An isoleucine sat on a helix of our target, a greasy spot among polar and charged neighbours. The target was a phage head-tail adapter protein from Bacillota, and the binder was a nanobody of 124 residues.

Here is the target: MAKNNNGKIFVERETFEKNGRTFFSYFIKGVIRGKDVKVAVVPPDKGGYTVLDIVFGNEMSAELILKPYEIKDEATGRVIAGNSYAVQSVDEDGEIYECSVKPYRNSDKALLAMLVKRAA

And here is the starting binder: EVQLLESGGGEVQPGGSLRLSCAASGFKFKRYDMSWYRQAPGKQREWVSTIHIGGITEYAESVKGRFTISRDNAKNTLYLQMSSLRAEDTAVYYCARAKYAGYGPWDEEGYDVWGQGTLVTVKP

Predicted starting complex, target first:
Amino acid sequence: MAKNNNGKIFVERETFEKNGRTFFSYFIKGVIRGKDVKVAVVPPDKGGYTVLDIVFGNEMSAELILKPYEIKDEATGRVIAGNSYAVQSVDEDGEIYECSVKPYRNSDKALLAMLVKRAA
Amino acid sequence: EVQLLESGGGEVQPGGSLRLSCAASGFKFKRYDMSWYRQAPGKQREWVSTIHIGGITEYAESVKGRFTISRDNAKNTLYLQMSSLRAEDTAVYYCARAKYAGYGPWDEEGYDVWGQGTLVTVKP
Repeated sequence: MAKNNNGKIFVERETFEKNGRTFFSYFIKGVIRGKDVKVAVVPPDKGGYTVLDIVFGNEMSAELILKPYEIKDEATGRVIAGNSYAVQSVDEDGEIYECSVKPYRNSDKALLAMLVKRAA
Repeated sequence: EVQLLESGGGEVQPGGSLRLSCAASGFKFKRYDMSWYRQAPGKQREWVSTIHIGGITEYAESVKGRFTISRDNAKNTLYLQMSSLRAEDTAVYYCARAKYAGYGPWDEEGYDVWGQGTLVTVKP
């Protein structure tokens, strides 16, 4: 049975240049069954990009946690339930940095799920 | 209190050099992208350069190769080394703290703290 990361992860940033402007993309790095893995992720907004960049740029360790949600579809009245992933890191002063993320590629959903922190 | 204070401006001959400093206080400086802007008389304030969390730098085309932005996170200080100065570089230079990171901080609405500015005059 290979060792999993159990939610402990790191944020990595890659850059590319287009029309003289620098663009950033973000990845979650961890260990699954003793092997290093890297999953491209996207946060929902500017606040999320900021959290990911802080965690990366200050070399902070983080955890990937699962957060359940429910929403009511106003068009049909049906409840849509699911789970979202969040990157969470705590700095040396105890300040919490957290944002939701989704895998950039649908094919990485299972891989991202394996990086989630299980139980304490 | 969150503050940014520029210094190092002055008069210089064309082709000369100056180093601007921006002392930051009241916040975790290393957690922010930081930029220099400038405003010449009668003109809109324009972006000059940005240094990102983690050290990646970007420059306006008009200053590329002549200006170097840097930061010292231990001293909470942002710098702009200017060389090969031209008359068109005459302006008040401002440092600014980006509201967000990881997402294009170039427009002025993306900055929530500004310094008072330091005047750079390049003599004709």

Numbering is sequential along each chain, with no antibody scheme. However believable they seem, the structures and binding effects were all computed, never measured.

That isoleucine was the target's I54, and the binder's R31 and I53 leaned against it. CDR1 faced an acidic stretch, CDR2 spanned the helix and nearby strands, and CDR3 covered the helix's beginning. Each variant was built on the best design so far, the incumbent, and compared with it.

With G to Y at position 54 and Y to R at position 100, the binder was predicted to hold far more loosely. Its G54 had grazed the target's G57, and its Y100 had rested on K46 and G47. No reliable placement emerged. Tyrosine may have crowded the helix, or arginine may have been repelled by the target's K46.

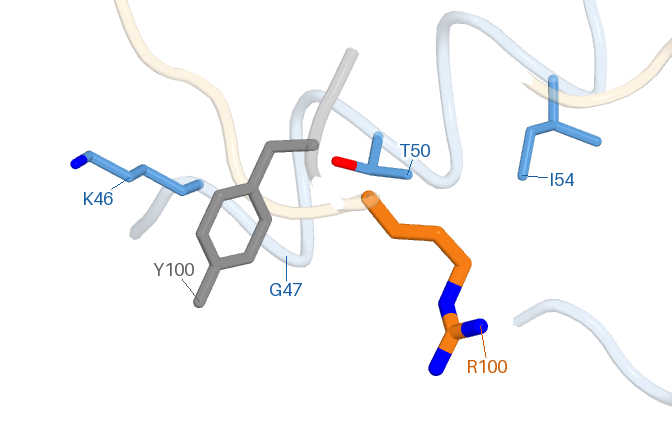
Y to R at position 100, overlaid on the earlier pose, with the old side chain gray, the new orange, and target K46, G47, T50 and I54 blue. Throughout, dashed lines are the polar contacts of just the one model drawn; the discussion ignores those that don't recur across predictions.

Think of K to N at position 28 with G to K at position 102 as a large downgrade to predicted binding. The binder's K28 had formed salt bridges with the target's D91, D93 and E95, which neutral asparagine cannot do. Its G102 had skimmed the target's F24, Y26, Y49 and D53, perhaps leaving no room for lysine. Either swap could explain why the variant found no convincing fit.

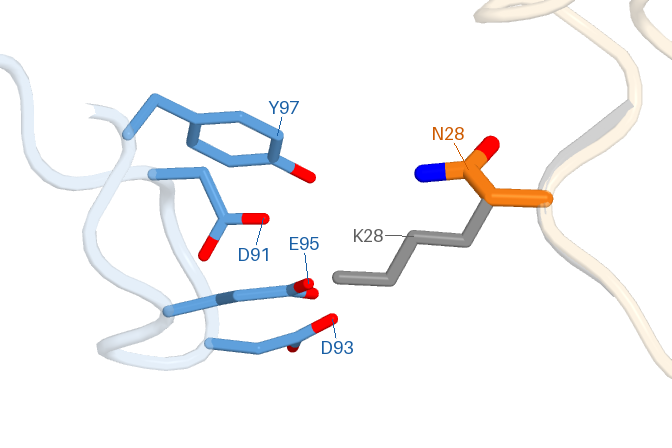
K to N at position 28, overlaid on the earlier pose near target D91, D93 and E95.

Due to K to N at position 30, the modelled interaction was reinforced, and this variant became the incumbent. Lysine had lain against the target's N58 and paired with E92. Asparagine gave up that salt bridge but stayed against N58, adding hydrogen bonds through side chain and backbone. A short amide apparently suited that neighbour better. Elsewhere, the binder's G102 gained a backbone hydrogen bond to the target's D53, while W106 left the target's R21.

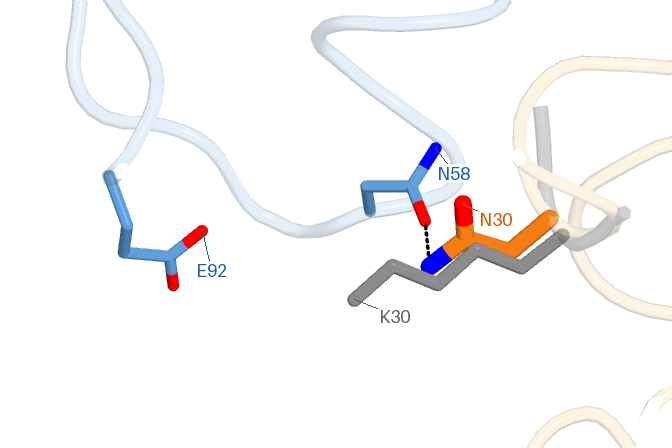
K to N at position 30, with target N58 and E92.

The computed effect of Y to S at position 103 with G to D at position 110 was an improvement, and both were carried forward. The binder's Y103 had touched the target's K46 and Y49, whereas serine made no lasting contact. The new D110 just reached K46, where glycine had touched nothing. An acid near that lysine may have helped, but these contacts did not really explain the gain.

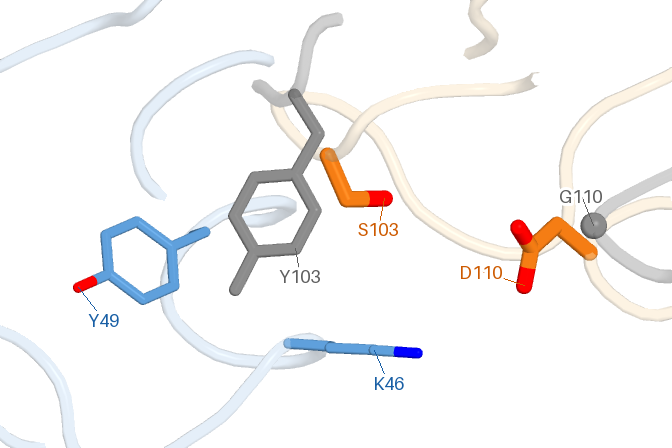
Y to S at position 103 and G to D at position 110, with target K46 and Y49.

As for R to Y at position 31 with I to P at position 53, the expected grip was far looser. The binder's R31 had engaged the target's I54, D91 and Y97. Its I53 had covered the target's D53, I54 and G57, with a backbone hydrogen bond to R13. The new arrangement was too uncertain to read. Proline may have cost packing or bent CDR2, though this pair could not apportion blame.

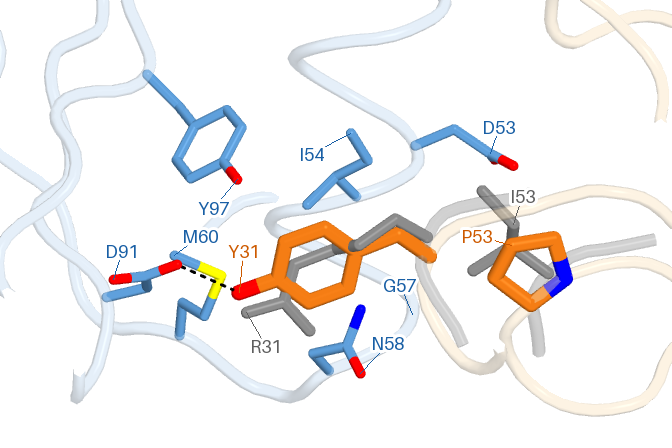
R to Y at position 31 and I to P at position 53, with target I54, G57, D91 and Y97.

Consider K to L at position 28 with N to V at position 30 a steep downgrade in the prediction. No trustworthy pose remained. These hydrocarbon side chains could replace neither lysine's salt bridges to the acidic stretch nor the amide's hydrogen bond to the target's N58. This edge of the site seemed to need polar partners.

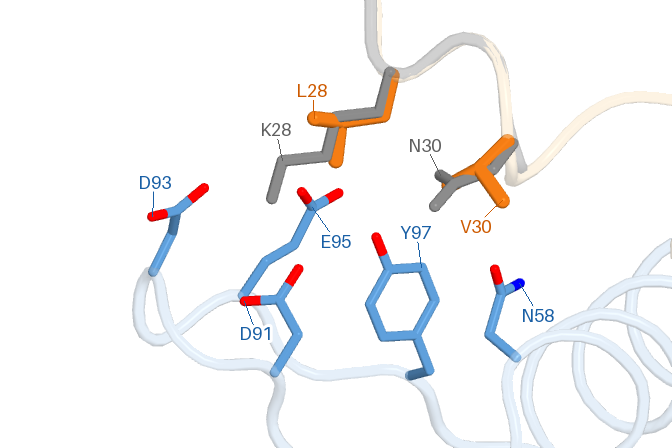
K to L at position 28 and N to V at position 30, overlaid on the earlier pose near target N58, D91, D93 and E95.

After N to S at position 30 and E to D at position 58, the modelled interaction was essentially undisturbed, and the incumbent stayed. Serine kept the hydrogen bonds to the target's N58, though not the packing. The shorter aspartate lost glutamate's hold on the target's T22, while the binder's S103 settled against F23. Either the T22 contact mattered little or other changes offset its loss.

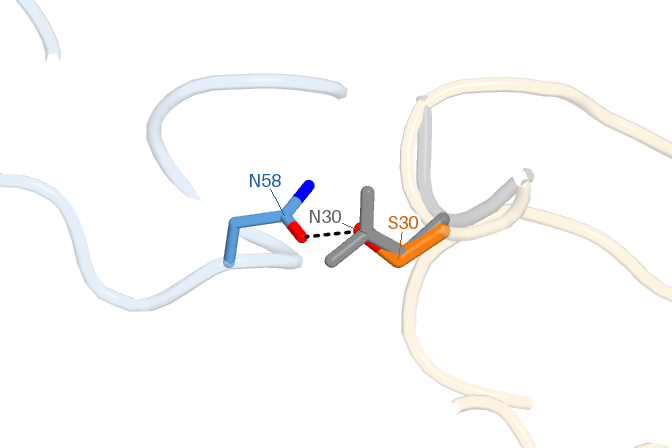
N to S at position 30, with target N58.

Judged against the incumbent, the effect of A to V at position 101 with D to T at position 110 was a large reduction in predicted binding. Alanine had nestled against the target's T50 and D53, its backbone hydrogen-bonded to T50. The variant could not be placed reliably. Branched valine may have been too bulky, and threonine also removed the charge near the target's K46.

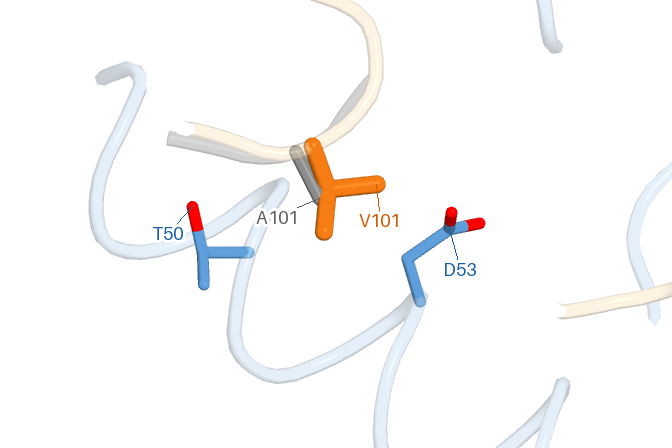
A to V at position 101, with target T50 and D53.

With A to P at position 101 alone, the binder was predicted to hold far more loosely, without a dependable pose. Proline restricts the backbone and lacks an amide hydrogen, so it plausibly spoiled alanine's close approach to the target's T50 and D53.

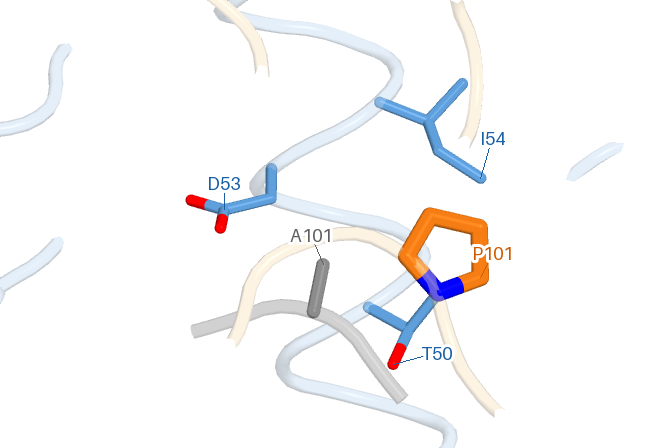
A to P at position 101, overlaid on the earlier pose near target T50, D53 and I54.

Think of I to W at position 53 as a severe downgrade to computed binding. Isoleucine had fitted against the target's D53, I54 and G57, while tryptophan yielded no credible complex. Both are hydrophobic, so size and shape were the likely trouble.

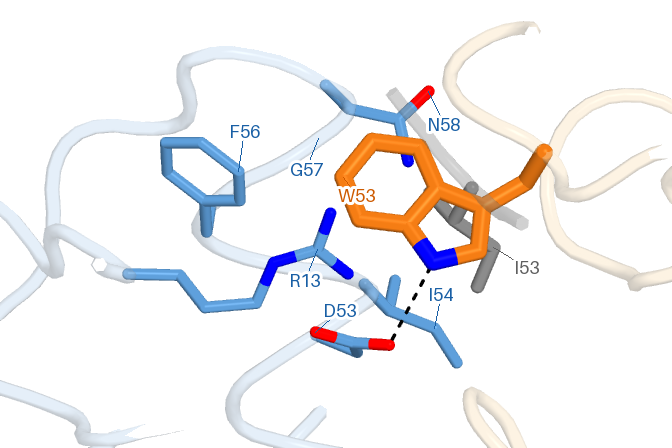
I to W at position 53, with target R13, D53, I54 and G57.

Due to R to Y at position 31 and D to E at position 110, the predicted interaction was reinforced, giving a new incumbent. Tyrosine traded arginine's salt bridge with the target's D91 for a hydrogen bond, and spread its ring across I54, N58, D91 and Y97. Glutamate, a carbon longer than aspartate, formed a salt bridge with the target's K46. Tyrosine's presence here suggested that proline had been the problem in their earlier pairing.

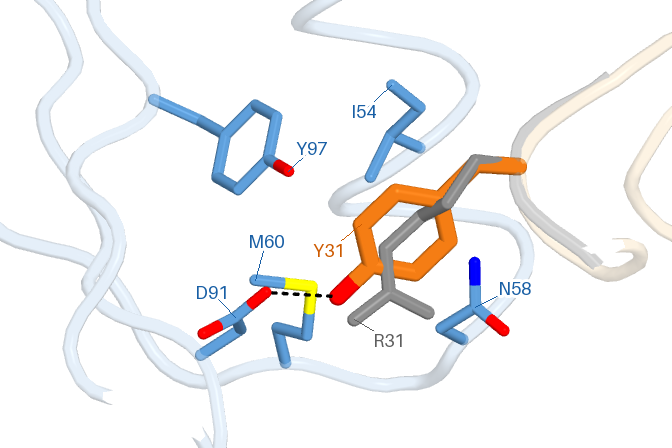
R to Y at position 31, with target I54, N58, D91 and Y97.

The effect of E to D at position 110 on modelled binding was about neutral, so the incumbent kept glutamate. The salt bridge to the target's K46 faded to a glancing touch, and the binder's Y31 stopped pressing on D91. Since undoing this swap made little difference, tyrosine probably supplied most of the preceding gain.

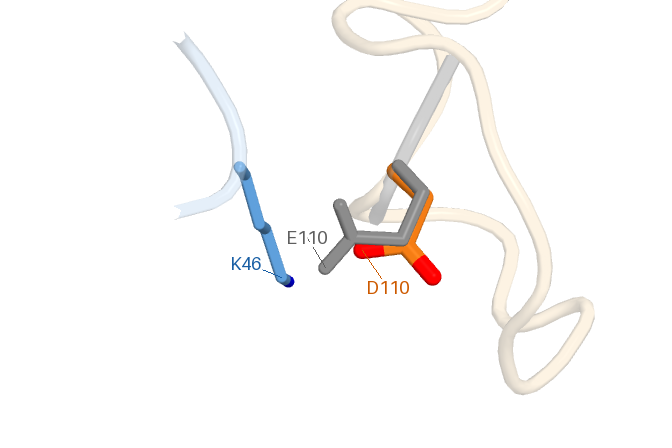
E to D at position 110, with target K46.

As for Y to T at position 31 with E to L at position 110, the expected hold was looser. Threonine retained only the target's I54 among tyrosine's partners, and leucine lost the link to K46. The binder's I56 also slipped off the target's T15. Losing the broad ring was probably the greater cost.

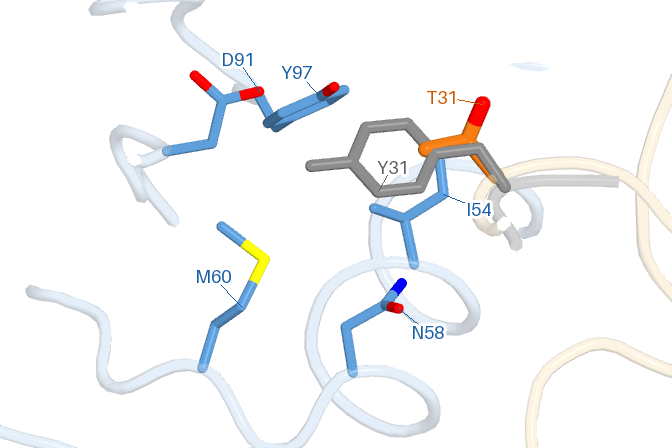
Y to T at position 31, with target I54, N58, D91 and Y97.

Count Y to D at position 31 with Y to G at position 100 as a major downgrade in predicted affinity. The rings that had covered the target's I54 and Y97 on one side, and K46 and G47 on the other, were gone, and no clear pose survived. Aspartate may also have been repelled by the target's D91.

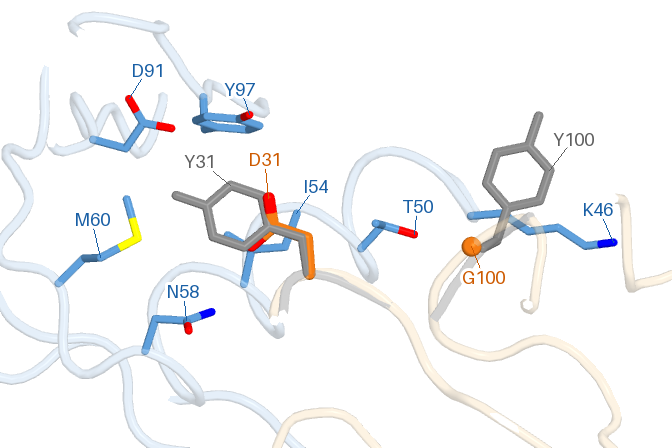
Y to D at position 31 and Y to G at position 100, overlaid on the earlier pose near target K46, I54, D91 and Y97.

Due to I to P at position 53 and W to P at position 106, the computed interaction was badly undermined. The binder's P53 kept the backbone hydrogen bond to the target's R13 but lost isoleucine's packing against the helix. Its P106 abandoned tryptophan's contact with R21, and its Y100 came off G47. The backbone bond apparently could not compensate.

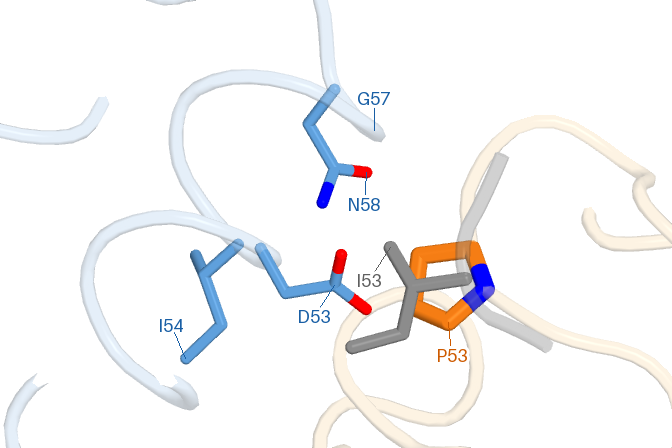
I to P at position 53, with target D53, I54, G57 and N58.

The best design overall therefore carried K to N at position 30, R to Y at position 31, Y to S at position 103 and G to E at position 110. Its predicted binding was far better than the start's, with a confidently modelled interface.

Here is its sequence: EVQLLESGGGEVQPGGSLRLSCAASGFKFNYYDMSWYRQAPGKQREWVSTIHIGGITEYAESVKGRFTISRDNAKNTLYLQMSSLRAEDTAVYYCARAKYAGSGPWDEEEYDVWGQGTLVTVKP

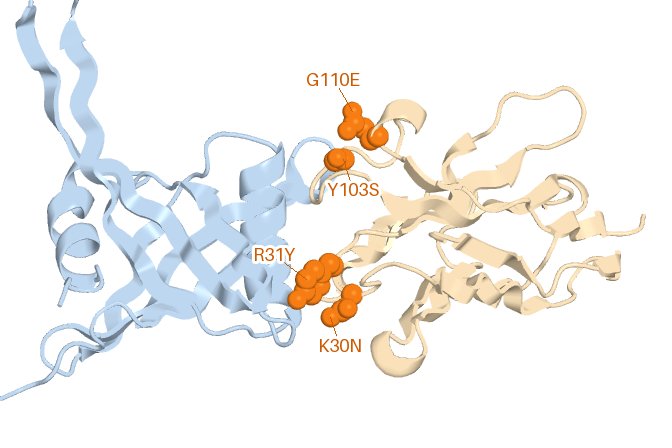
The final complex, with the target pale blue, the binder pale orange, and side chains that differ from the start as orange spheres.

So what did this target want? In the binder's CDR1, the predictions favored lysine at 28 facing the acidic stretch, a small hydrogen-bonding residue at 30 beside the target's N58, and tyrosine at 31 spanning the target's I54 and Y97. Along the helix, they favored isoleucine at binder position 53, tyrosine at 100 and little alanine at 101, although the evidence for 28 and 100 came only from paired swaps. Either acid served at 110, and 103 needed no ring. They argued against proline or extra bulk at 53 and 101, greasy replacements at 28 and 30 together, and stripping the rings from 31 and 100.